# Side-chain requirements of a minibinder against a Tistrella DUF2218 protein

The binding site on the DUF2218 domain-containing protein from Tistrella poses a problem of mixed chemistry. Its helices and loops place arginines and histidines among aliphatic and aromatic side chains, so a partner must cover nonpolar surface without leaving charged groups cut off from both water and polar contacts.

The target sequence is: MPRSEARVVTQLGQRYMTLLCRHFRHKVPAEVTGDTARADFPWGAVARMAATPDHLQVTCTAGNPADLARTQDVIAIHLARFAFRDKPEIIWQPLPD

The starting design, an 88-residue minibinder, is: NDFKAKFDEKTNEFSSPWGGPYIADALNDYELFSYKILSHEKKGDTLILIVKFYGIDFDTKKEVNGIARVTMKAKDFQVISSEVLSKN

Backbone model:
Amino acid sequence: MPRSEARVVTQLGQRYMTLLCRHFRHKVPAEVTGDTARADFPWGAVARMAATPDHLQVTCTAGNPADLARTQDVIAIHLARFAFRDKPEIIWQPLPD
Amino acid sequence: NDFKAKFDEKTNEFSSPWGGPYIADALNDYELFSYKILSHEKKGDTLILIVKFYGIDFDTKKEVNGIARVTMKAKDFQVISSEVLSKN
Repeated sequence: MPRSEARVVTQLGQRYMTLLCRHFRHKVPAEVTGDTARADFPWGAVARMAATPDHLQVTCTAGNPADLARTQDVIAIHLARFAFRDKPEIIWQPLPD
Repeated sequence: NDFKAKFDEKTNEFSSPWGGPYIADALNDYELFSYKILSHEKKGDTLILIVKFYGIDFDTKKEVNGIARVTMKAKDFQVISSEVLSKN
């Protein structure tokens, strides 16, 4: 299955993860558990997040490359909006199958 | 685009196909319980909102009721700034 990840360097990873999941829960299943989170999109993709003091790790998995890209875009657009002050870089790296 | 937000100037309300309250983008120091956009003003390419909000401050963990001025790009609602005018 197509997979990708982003390591978002930020000191506010827990805050952004919480805000993202609260935002998504209006439309999709999403939950925060400690310093991790998960969102399940209607096209069968999953975004998993893990926050540390120095970064937010995001891993996306989807059934095809187009749905993977769609999931990446949903995450990146919303994270950029929450992070309007510090504007962290979001760079997706493909992961091997 | 699945992610485009709309602002209804008659109701002072945002809508978005993918997500909850759009104002949470700008009031990101708080985990919001509720908010209401009291007024708006368009000045050139910016949209200025006065927002009443209720939530939890992420740093202090205390409940906050406040008033904020939120400034956005009028075209895409990218947040330019957010300023808490009062809180208690």

All structures and binding outcomes described here are computed predictions, with no affinity measurements behind them. Each mutant is built from the best design so far, called the template, and compared with it. Edits always refer to binder residues.

## The loops facing target His23, Arg15 and Arg85

The predicted change in binding for Pro21Phe is a large decrease. In the template, this loop proline only grazes target His23 and His26, and the mutant cannot be placed reliably on the target. Such light contacts do not explain the loss, although the loop may need proline's backbone restraint or lack room for a phenyl ring.

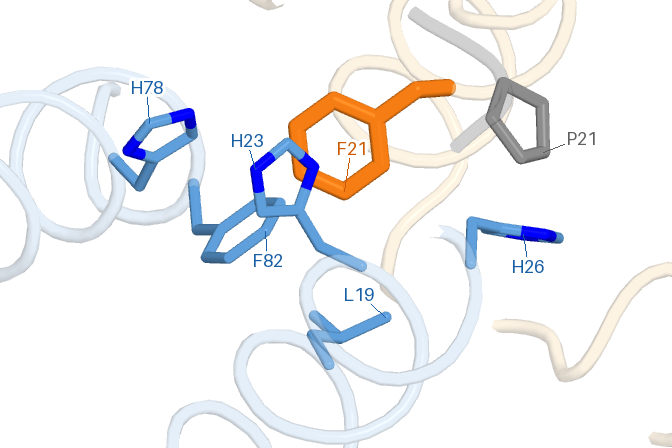
Pro21Phe is shown with the old side chain in gray, the new one in orange, and target Leu19, His23, His26, His78 and Phe82 in blue. Each close-up shows one of several predicted models, with close polar atoms joined by dashes; only those that persist from model to model count as bonds in the text.

Relative to the template, Asp59Tyr makes a much poorer predicted binder. Binder Asp59 forms a salt bridge from its loop to target Arg15, whereas the mutant has no dependable binding geometry. A bulky, neutral phenol cannot reproduce that charge pair, which is a likely reason for the loss.

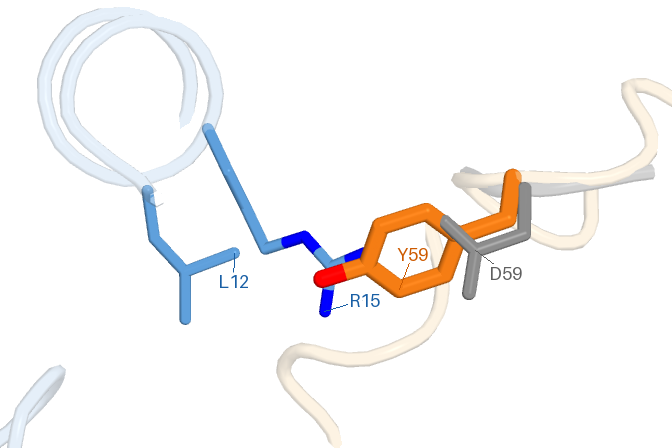
Asp59Tyr is laid onto the template's pose beside target Leu12 and Arg15.

Of the template and the Gly19Ala/Pro21Ala/Phe77Ile mutant, the better predicted binder is the template, by a wide margin. All three loop residues originally make only glancing contact: Gly19 with target His23 and Lys27, Pro21 with target His23 and His26, and Phe77 with target Arg81. The mutant's placement is uncertain. Replacing glycine and proline may disturb the loop's shape, but the effects of the edits cannot be separated.

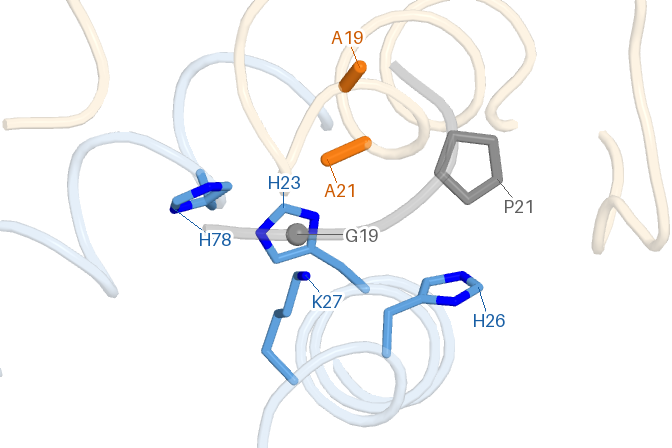
Pro21Ala and Gly19Ala appear with target His23, His26, Lys27 and His78.

Taken alone, the Asn28Ser mutant is expected to bind less tightly than the template. The binder's loop residue Asn28 hydrogen-bonds to target Arg85 and to the backbone of target Phe82. Serine is polar but shorter, and may be unable to span these partners, though the mutant complex is too uncertain to confirm this.

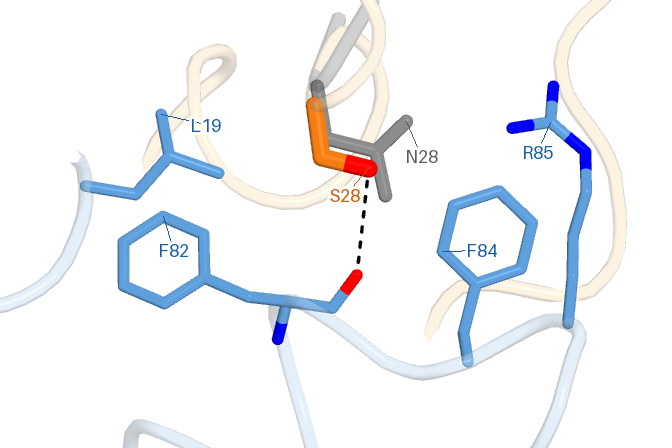
Asn28Ser is shown among target Leu19, Phe82, Phe84 and Arg85.

## Helix 1 and the surface around target Arg81

With the template as the baseline, Gly19Thr/Asp25His/Phe58Ser sharply lowers predicted affinity. Before the edits, binder Gly19 lies at the fringe of target His23 and Lys27, Asp25 in helix 1 rests against target Arg81, and the loop residue Phe58 covers target Arg15, Thr18 and Leu19. No trustworthy complex emerges afterward. Losing the aromatic cover is one plausible cause, but the other edits may also contribute.

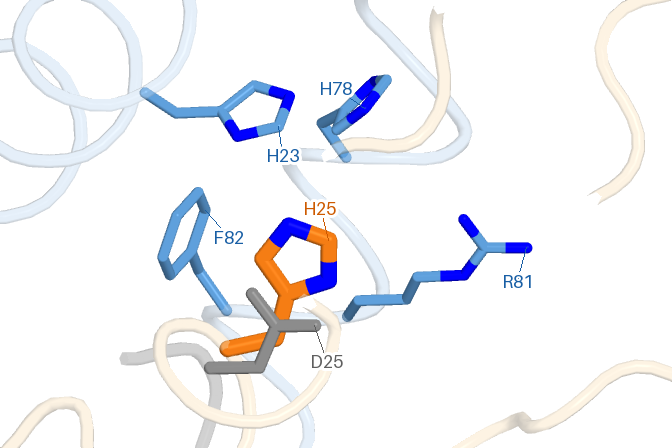
Asp25His is shown with target His23, His78, Arg81 and Phe82.

For Asp2Ile/Tyr22Asp/Asp25Ala, the computed change in binding is a large increase. Binder position 2, in a loop, gives up a salt bridge to target Arg70, and the isoleucine only brushes Arg70 and Val74. In helix 1, Asp22 forms a salt bridge with target Arg81 in place of tyrosine's hydrogen bond and packing. Ala25 keeps the contact with target Arg81 and adds Phe82.

Elsewhere, binder Pro21 settles against target His23 and binder Ala24 against target Phe82, while binder Asp29 loses its salt bridge to target Arg85. A methyl group at position 25 may suit the nearby phenyl ring better than a carboxylate, which is costly to strip of water, but this mutant isolates no single edit. All three are carried forward in the new template.

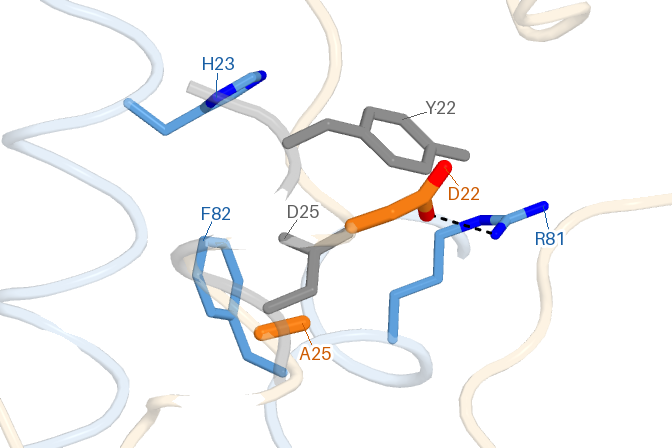
Asp25Ala and Tyr22Asp appear beside target His23, Arg81 and Phe82.

Relative to this template, Asp22Glu/Ala25Trp/Ile80Tyr gives a roughly equivalent predicted binder. Glu22 holds no steady contact where aspartate pairs with target Arg81. Trp25 lies against target Arg81 and Phe82, as alanine does, and position 80 in strand 6 remains marginal to target Phe84.

Binder Phe3 trades target Val74 for Arg81, binder Pro17 gains a backbone hydrogen bond to target Lys27, and binder Asp29 recovers its bridge to target Arg85. Binder Trp18, however, loses its backbone hydrogen bond to target His23 and its packing with Val28. Gains and losses may cancel, and the template is retained.

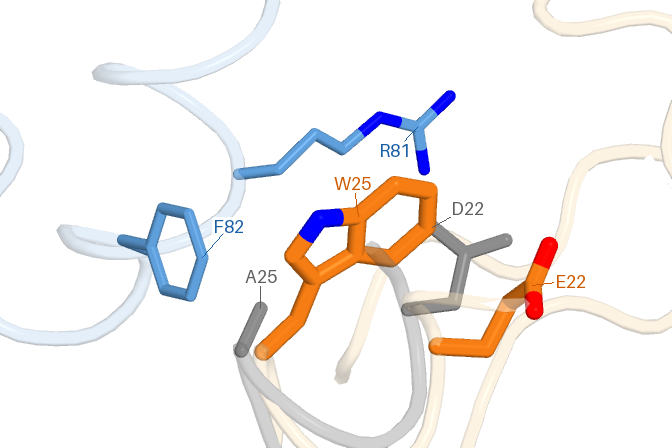
Ala25Trp and Asp22Glu are shown with target Arg81 and Phe82.

## Contacts near target Phe82 and Phe84

Between the template and Pro21Ile/Asn28Ala/Asp29Arg, the predictions strongly prefer the template. Ile21 preserves proline's contacts with target His23, His78 and Phe82. Ala28, however, lacks the hydrogen bonds to target Phe82 and Arg85, and Arg29 replaces a salt bridge to target Arg15 with a faint contact between like charges.

Binder Pro17 gains packing with target Lys27, but binder Phe3 loses target Ile77, and binder Trp18 loses its hydrogen bond to target His23 and its contact with Val28. The polar losses at positions 28 and 29 offer a reasonable explanation, though neither edit is tested alone.

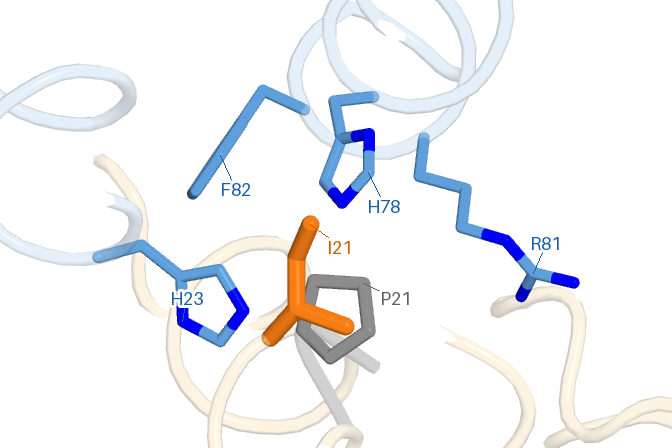
Pro21Ile is shown among target His23, His78, Arg81 and Phe82.

On its own, Val79Ala is expected to make binding tighter than the template's. Both side chains rest against target Phe84 from a binder loop. The differences lie elsewhere: binder Gln78 and Phe3 gain packing with target Arg81, while Phe3 leaves target Val74. The smaller side chain may let the loop sit closer without giving up its nonpolar contact. This mutant becomes the template.

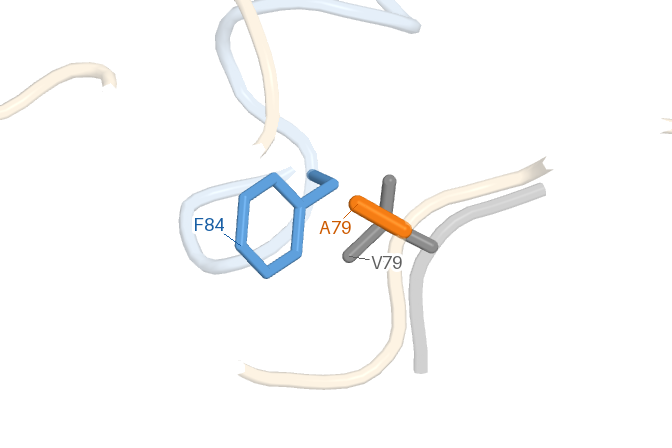
Val79Ala appears next to target Phe84.

Against that baseline, Asp22Tyr raises predicted affinity. The edit restores the starting residue in helix 1, exchanging the salt bridge with target Arg81 for packing against the same arginine. Binder Pro21 gains contact with target His78, while binder Phe3 and Gln78 release Arg81.

An aromatic ring can lie along an arginine side chain, and here that appears to be worth more than a charge pair. The result also suggests that the earlier triple mutant owes its advantage to Asp2Ile, Asp25Ala or both. Tyr22 is carried forward.

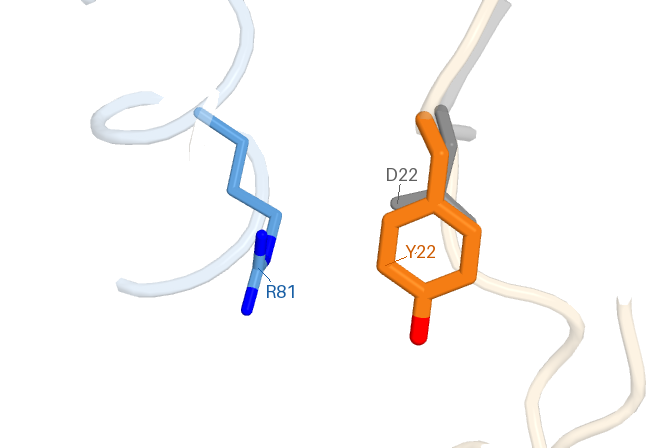
Asp22Tyr is shown beside target Arg81.

## Along the target helix from Arg15 to His23

The modelled effect of Pro21Tyr on binding is a decrease. In the current template, binder Pro21 nestles among target His23, His78, Arg81 and Phe82, whereas tyrosine keeps only His23 and Arg81. Binder Ile2 gains target His78 and binder Trp18 gains target His26, but binder Phe33 loses target Arg22. As with phenylalanine earlier, a large aromatic group seems a poor substitute for the compact proline ring.

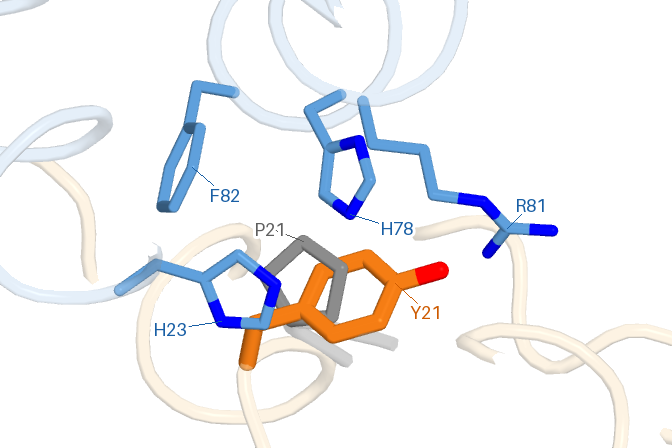
Pro21Tyr appears with target His23, His78, Arg81 and Phe82.

Compared with the template, Ala24Trp/Phe58Asn/Ser81Val is predicted to be a far poorer binder. Binder Ala24 in helix 1 now only skims target Leu19 and Phe82, and Ser81 in strand 6 is peripheral to target Phe84, while Phe58 lies across target Arg15, Thr18 and Leu19. The mutant has no well-defined bound position. Crowding by tryptophan and removal of the phenyl ring are both possible causes.

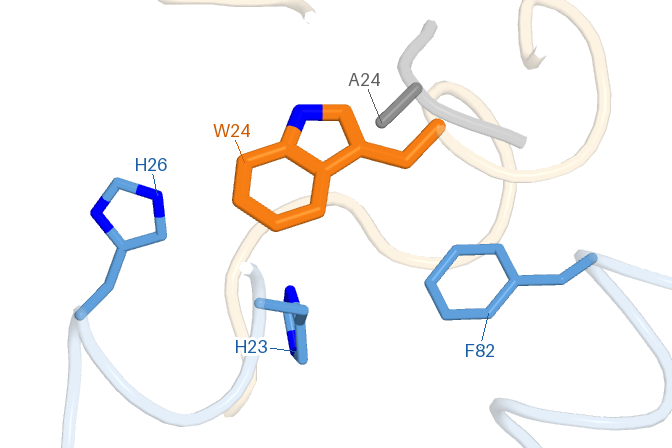
Ala24Trp is shown with target His23, His26 and Phe82.

Of the template and Phe3Tyr/Pro21Tyr/Glu31Phe, the template is by far the better binder in the predictions. Its loop residue Phe3 contacts target Val74, Ile77 and His78, its Pro21 sits as just described, and its Glu31 in strand 3 lies against target Thr18 and Arg22, forming a salt bridge with the arginine. The mutant's contacts cannot be assigned with confidence. Pro21Tyr is already unfavorable alone, and the missing charge or a hydroxyl near nonpolar surface may add to the cost.

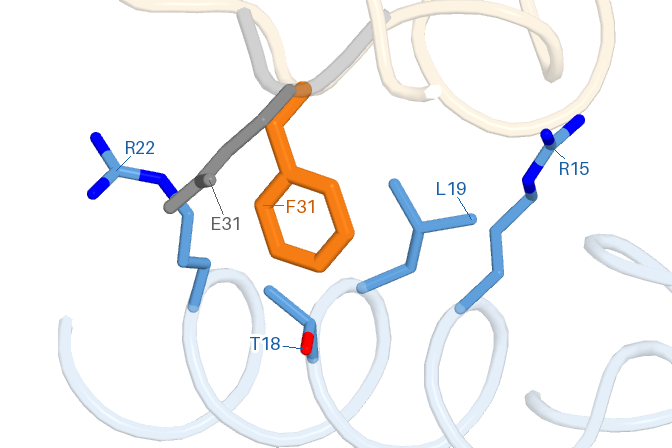
Glu31Phe is laid onto the template's pose near target Arg15, Thr18, Leu19 and Arg22.

Taken alone, the Asn28Glu mutant is expected to bind much less tightly than the template. Glutamate forms a salt bridge with target Arg85, but asparagine's hydrogen bond to the backbone of target Phe82 disappears. Binder Pro21 also loses target His78, binder Phe33 loses target Arg22, and binder Phe77 loses a backbone hydrogen bond to target Arg81. Together with the serine result, this suggests a need for asparagine's particular reach and its ability both to donate and to accept hydrogen bonds.

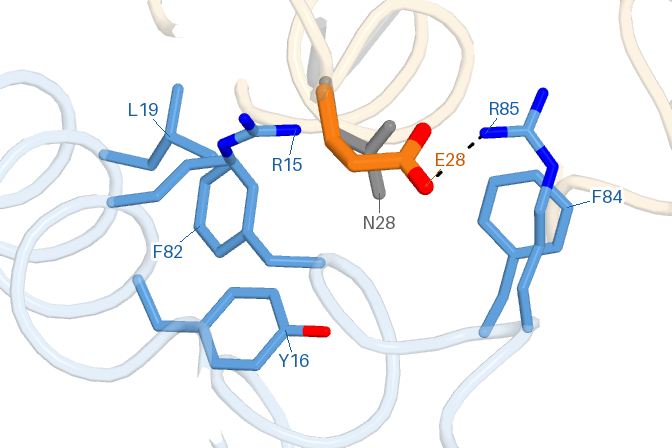
Asn28Glu is shown among target Arg15, Tyr16, Leu19, Phe82, Phe84 and Arg85.

## Strand 3 and target Arg22

With the template as the baseline, Leu32Trp lowers computed affinity. Binder Leu32 hydrogen-bonds through its backbone to target Arg22. Tryptophan instead leans against target His26, and neighboring binder Phe33 no longer packs with Arg22. The new aromatic contact apparently does not repay the loosened hold on the arginine.

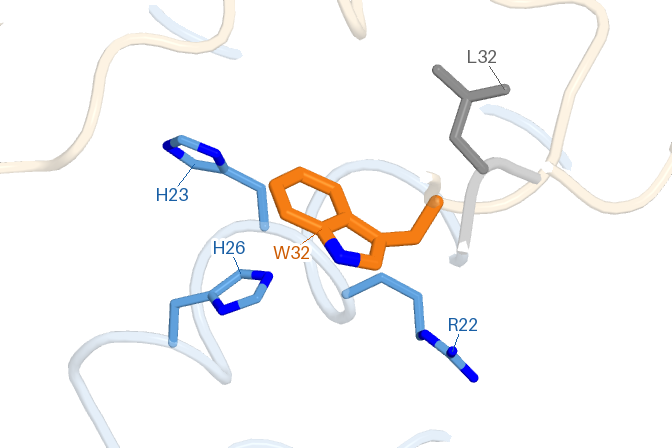
Leu32Trp appears beside target Arg22, His23 and His26.

The predicted binding change for Leu32Glu is a decrease. Although its charge complements target Arg22, the glutamate hardly engages that residue, and the backbone hydrogen bond is lost. Binder Phe33 again comes away from Arg22, and binder Phe77 loses its backbone hydrogen bond to target Arg81. An opposite charge seems of little use without the geometry to form a pair.

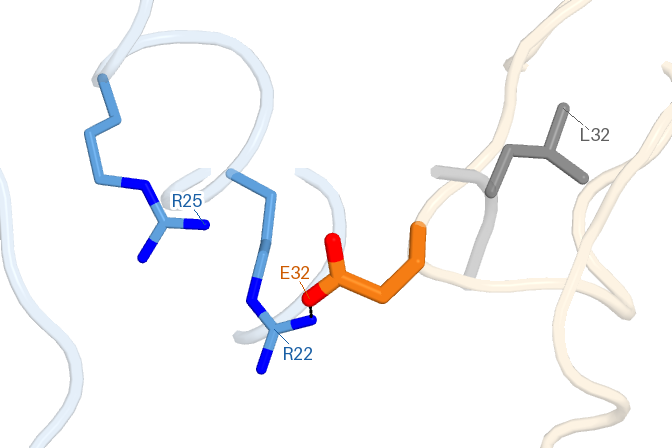
Leu32Glu is shown with target Arg22 and Arg25.

Relative to the template, Leu32Ser makes a poorer predicted binder. Serine retains only a slight contact with target Arg22, and both the backbone hydrogen bond and the packing of binder Phe33 disappear. Large, charged and small replacements thus share the same losses. Leucine probably helps position the strand, which would explain how a side-chain edit can break a bond made by the backbone.

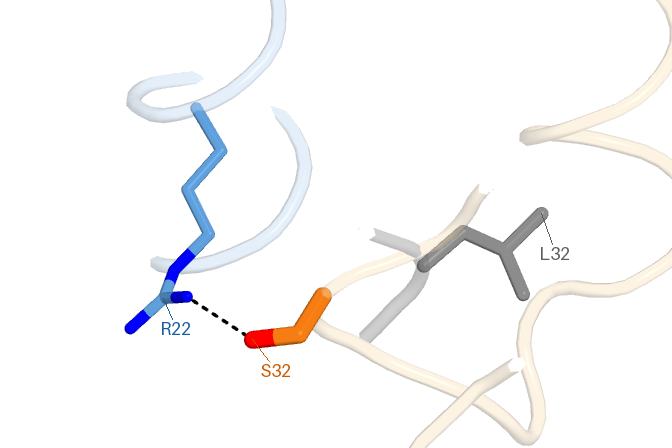
Leu32Ser appears next to target Arg22.

## The polar partners of target Arg15 and Arg85

Between the template and Ala26Gln/Asn28Asp/Asp59Asn, the much stronger predicted binder is the template. Its Ala26 in helix 1 sits at the edge of target Phe84 and Arg85, its Asn28 bonds to target Phe82 and Arg85, and its Asp59 pairs with target Arg15. The mutant yields no reliable complex. Exchanging amide and acid preserves size but removes a hydrogen-bond donor at position 28 and a charge at position 59. Either could matter, as could the larger glutamine.

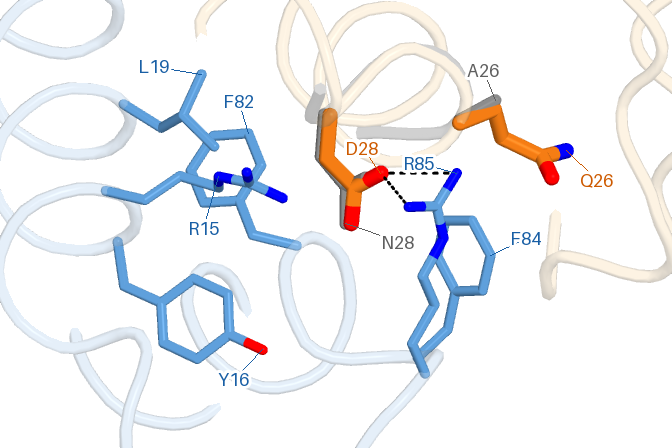
Asn28Asp and Ala26Gln are shown with target Arg15, Tyr16, Leu19, Phe82, Phe84 and Arg85.

## The interface as a whole

The best design overall carries Asp2Ile/Asp25Ala/Val79Ala, with tyrosine at position 22 as in the start. It is predicted to bind far better than the starting design, and its interface is modelled with confidence.

Its sequence is: NIFKAKFDEKTNEFSSPWGGPYIAAALNDYELFSYKILSHEKKGDTLILIVKFYGIDFDTKKEVNGIARVTMKAKDFQAISSEVLSKN

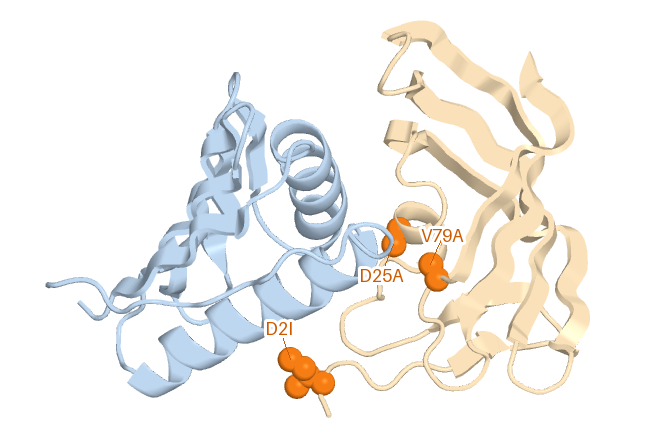
The whole final complex is shown with the target in pale blue, the binder in pale orange, and the side chains that differ from the start as orange spheres.

The predictions favor close nonpolar packing around target Arg81, Phe82 and Phe84. Single edits support proline over aromatic residues at binder position 21, tyrosine over aspartate at 22, and alanine over valine at 79. Ile2 and Ala25 are supported only in combination, and position 25 need not be small, since a mutant containing tryptophan there fares about equally. Further cover comes from binder Phe3 on target Val74, Ile77 and His78, binder Trp18 on target Lys27, Val28, Phe41 and Trp43, and binder Phe58 on target Arg15, Thr18 and Leu19, although none of these rings is tested alone.

For the polar contacts, the predictions favor binder Asn28 between the target's Phe82 backbone and Arg85, and binder Asp59 opposite target Arg15. They also favor Leu32, whose backbone holds target Arg22 alongside binder Phe33. The salt bridges from binder Asp29 to target Arg15 and from binder Glu31 to target Arg22 appear worth keeping, on the weaker evidence of combined edits. The changes to avoid are aromatic bulk at position 21, removal of established acidic partners of Arg15, and replacement of Asn28 or Leu32, even by an acid that seems to match a nearby arginine.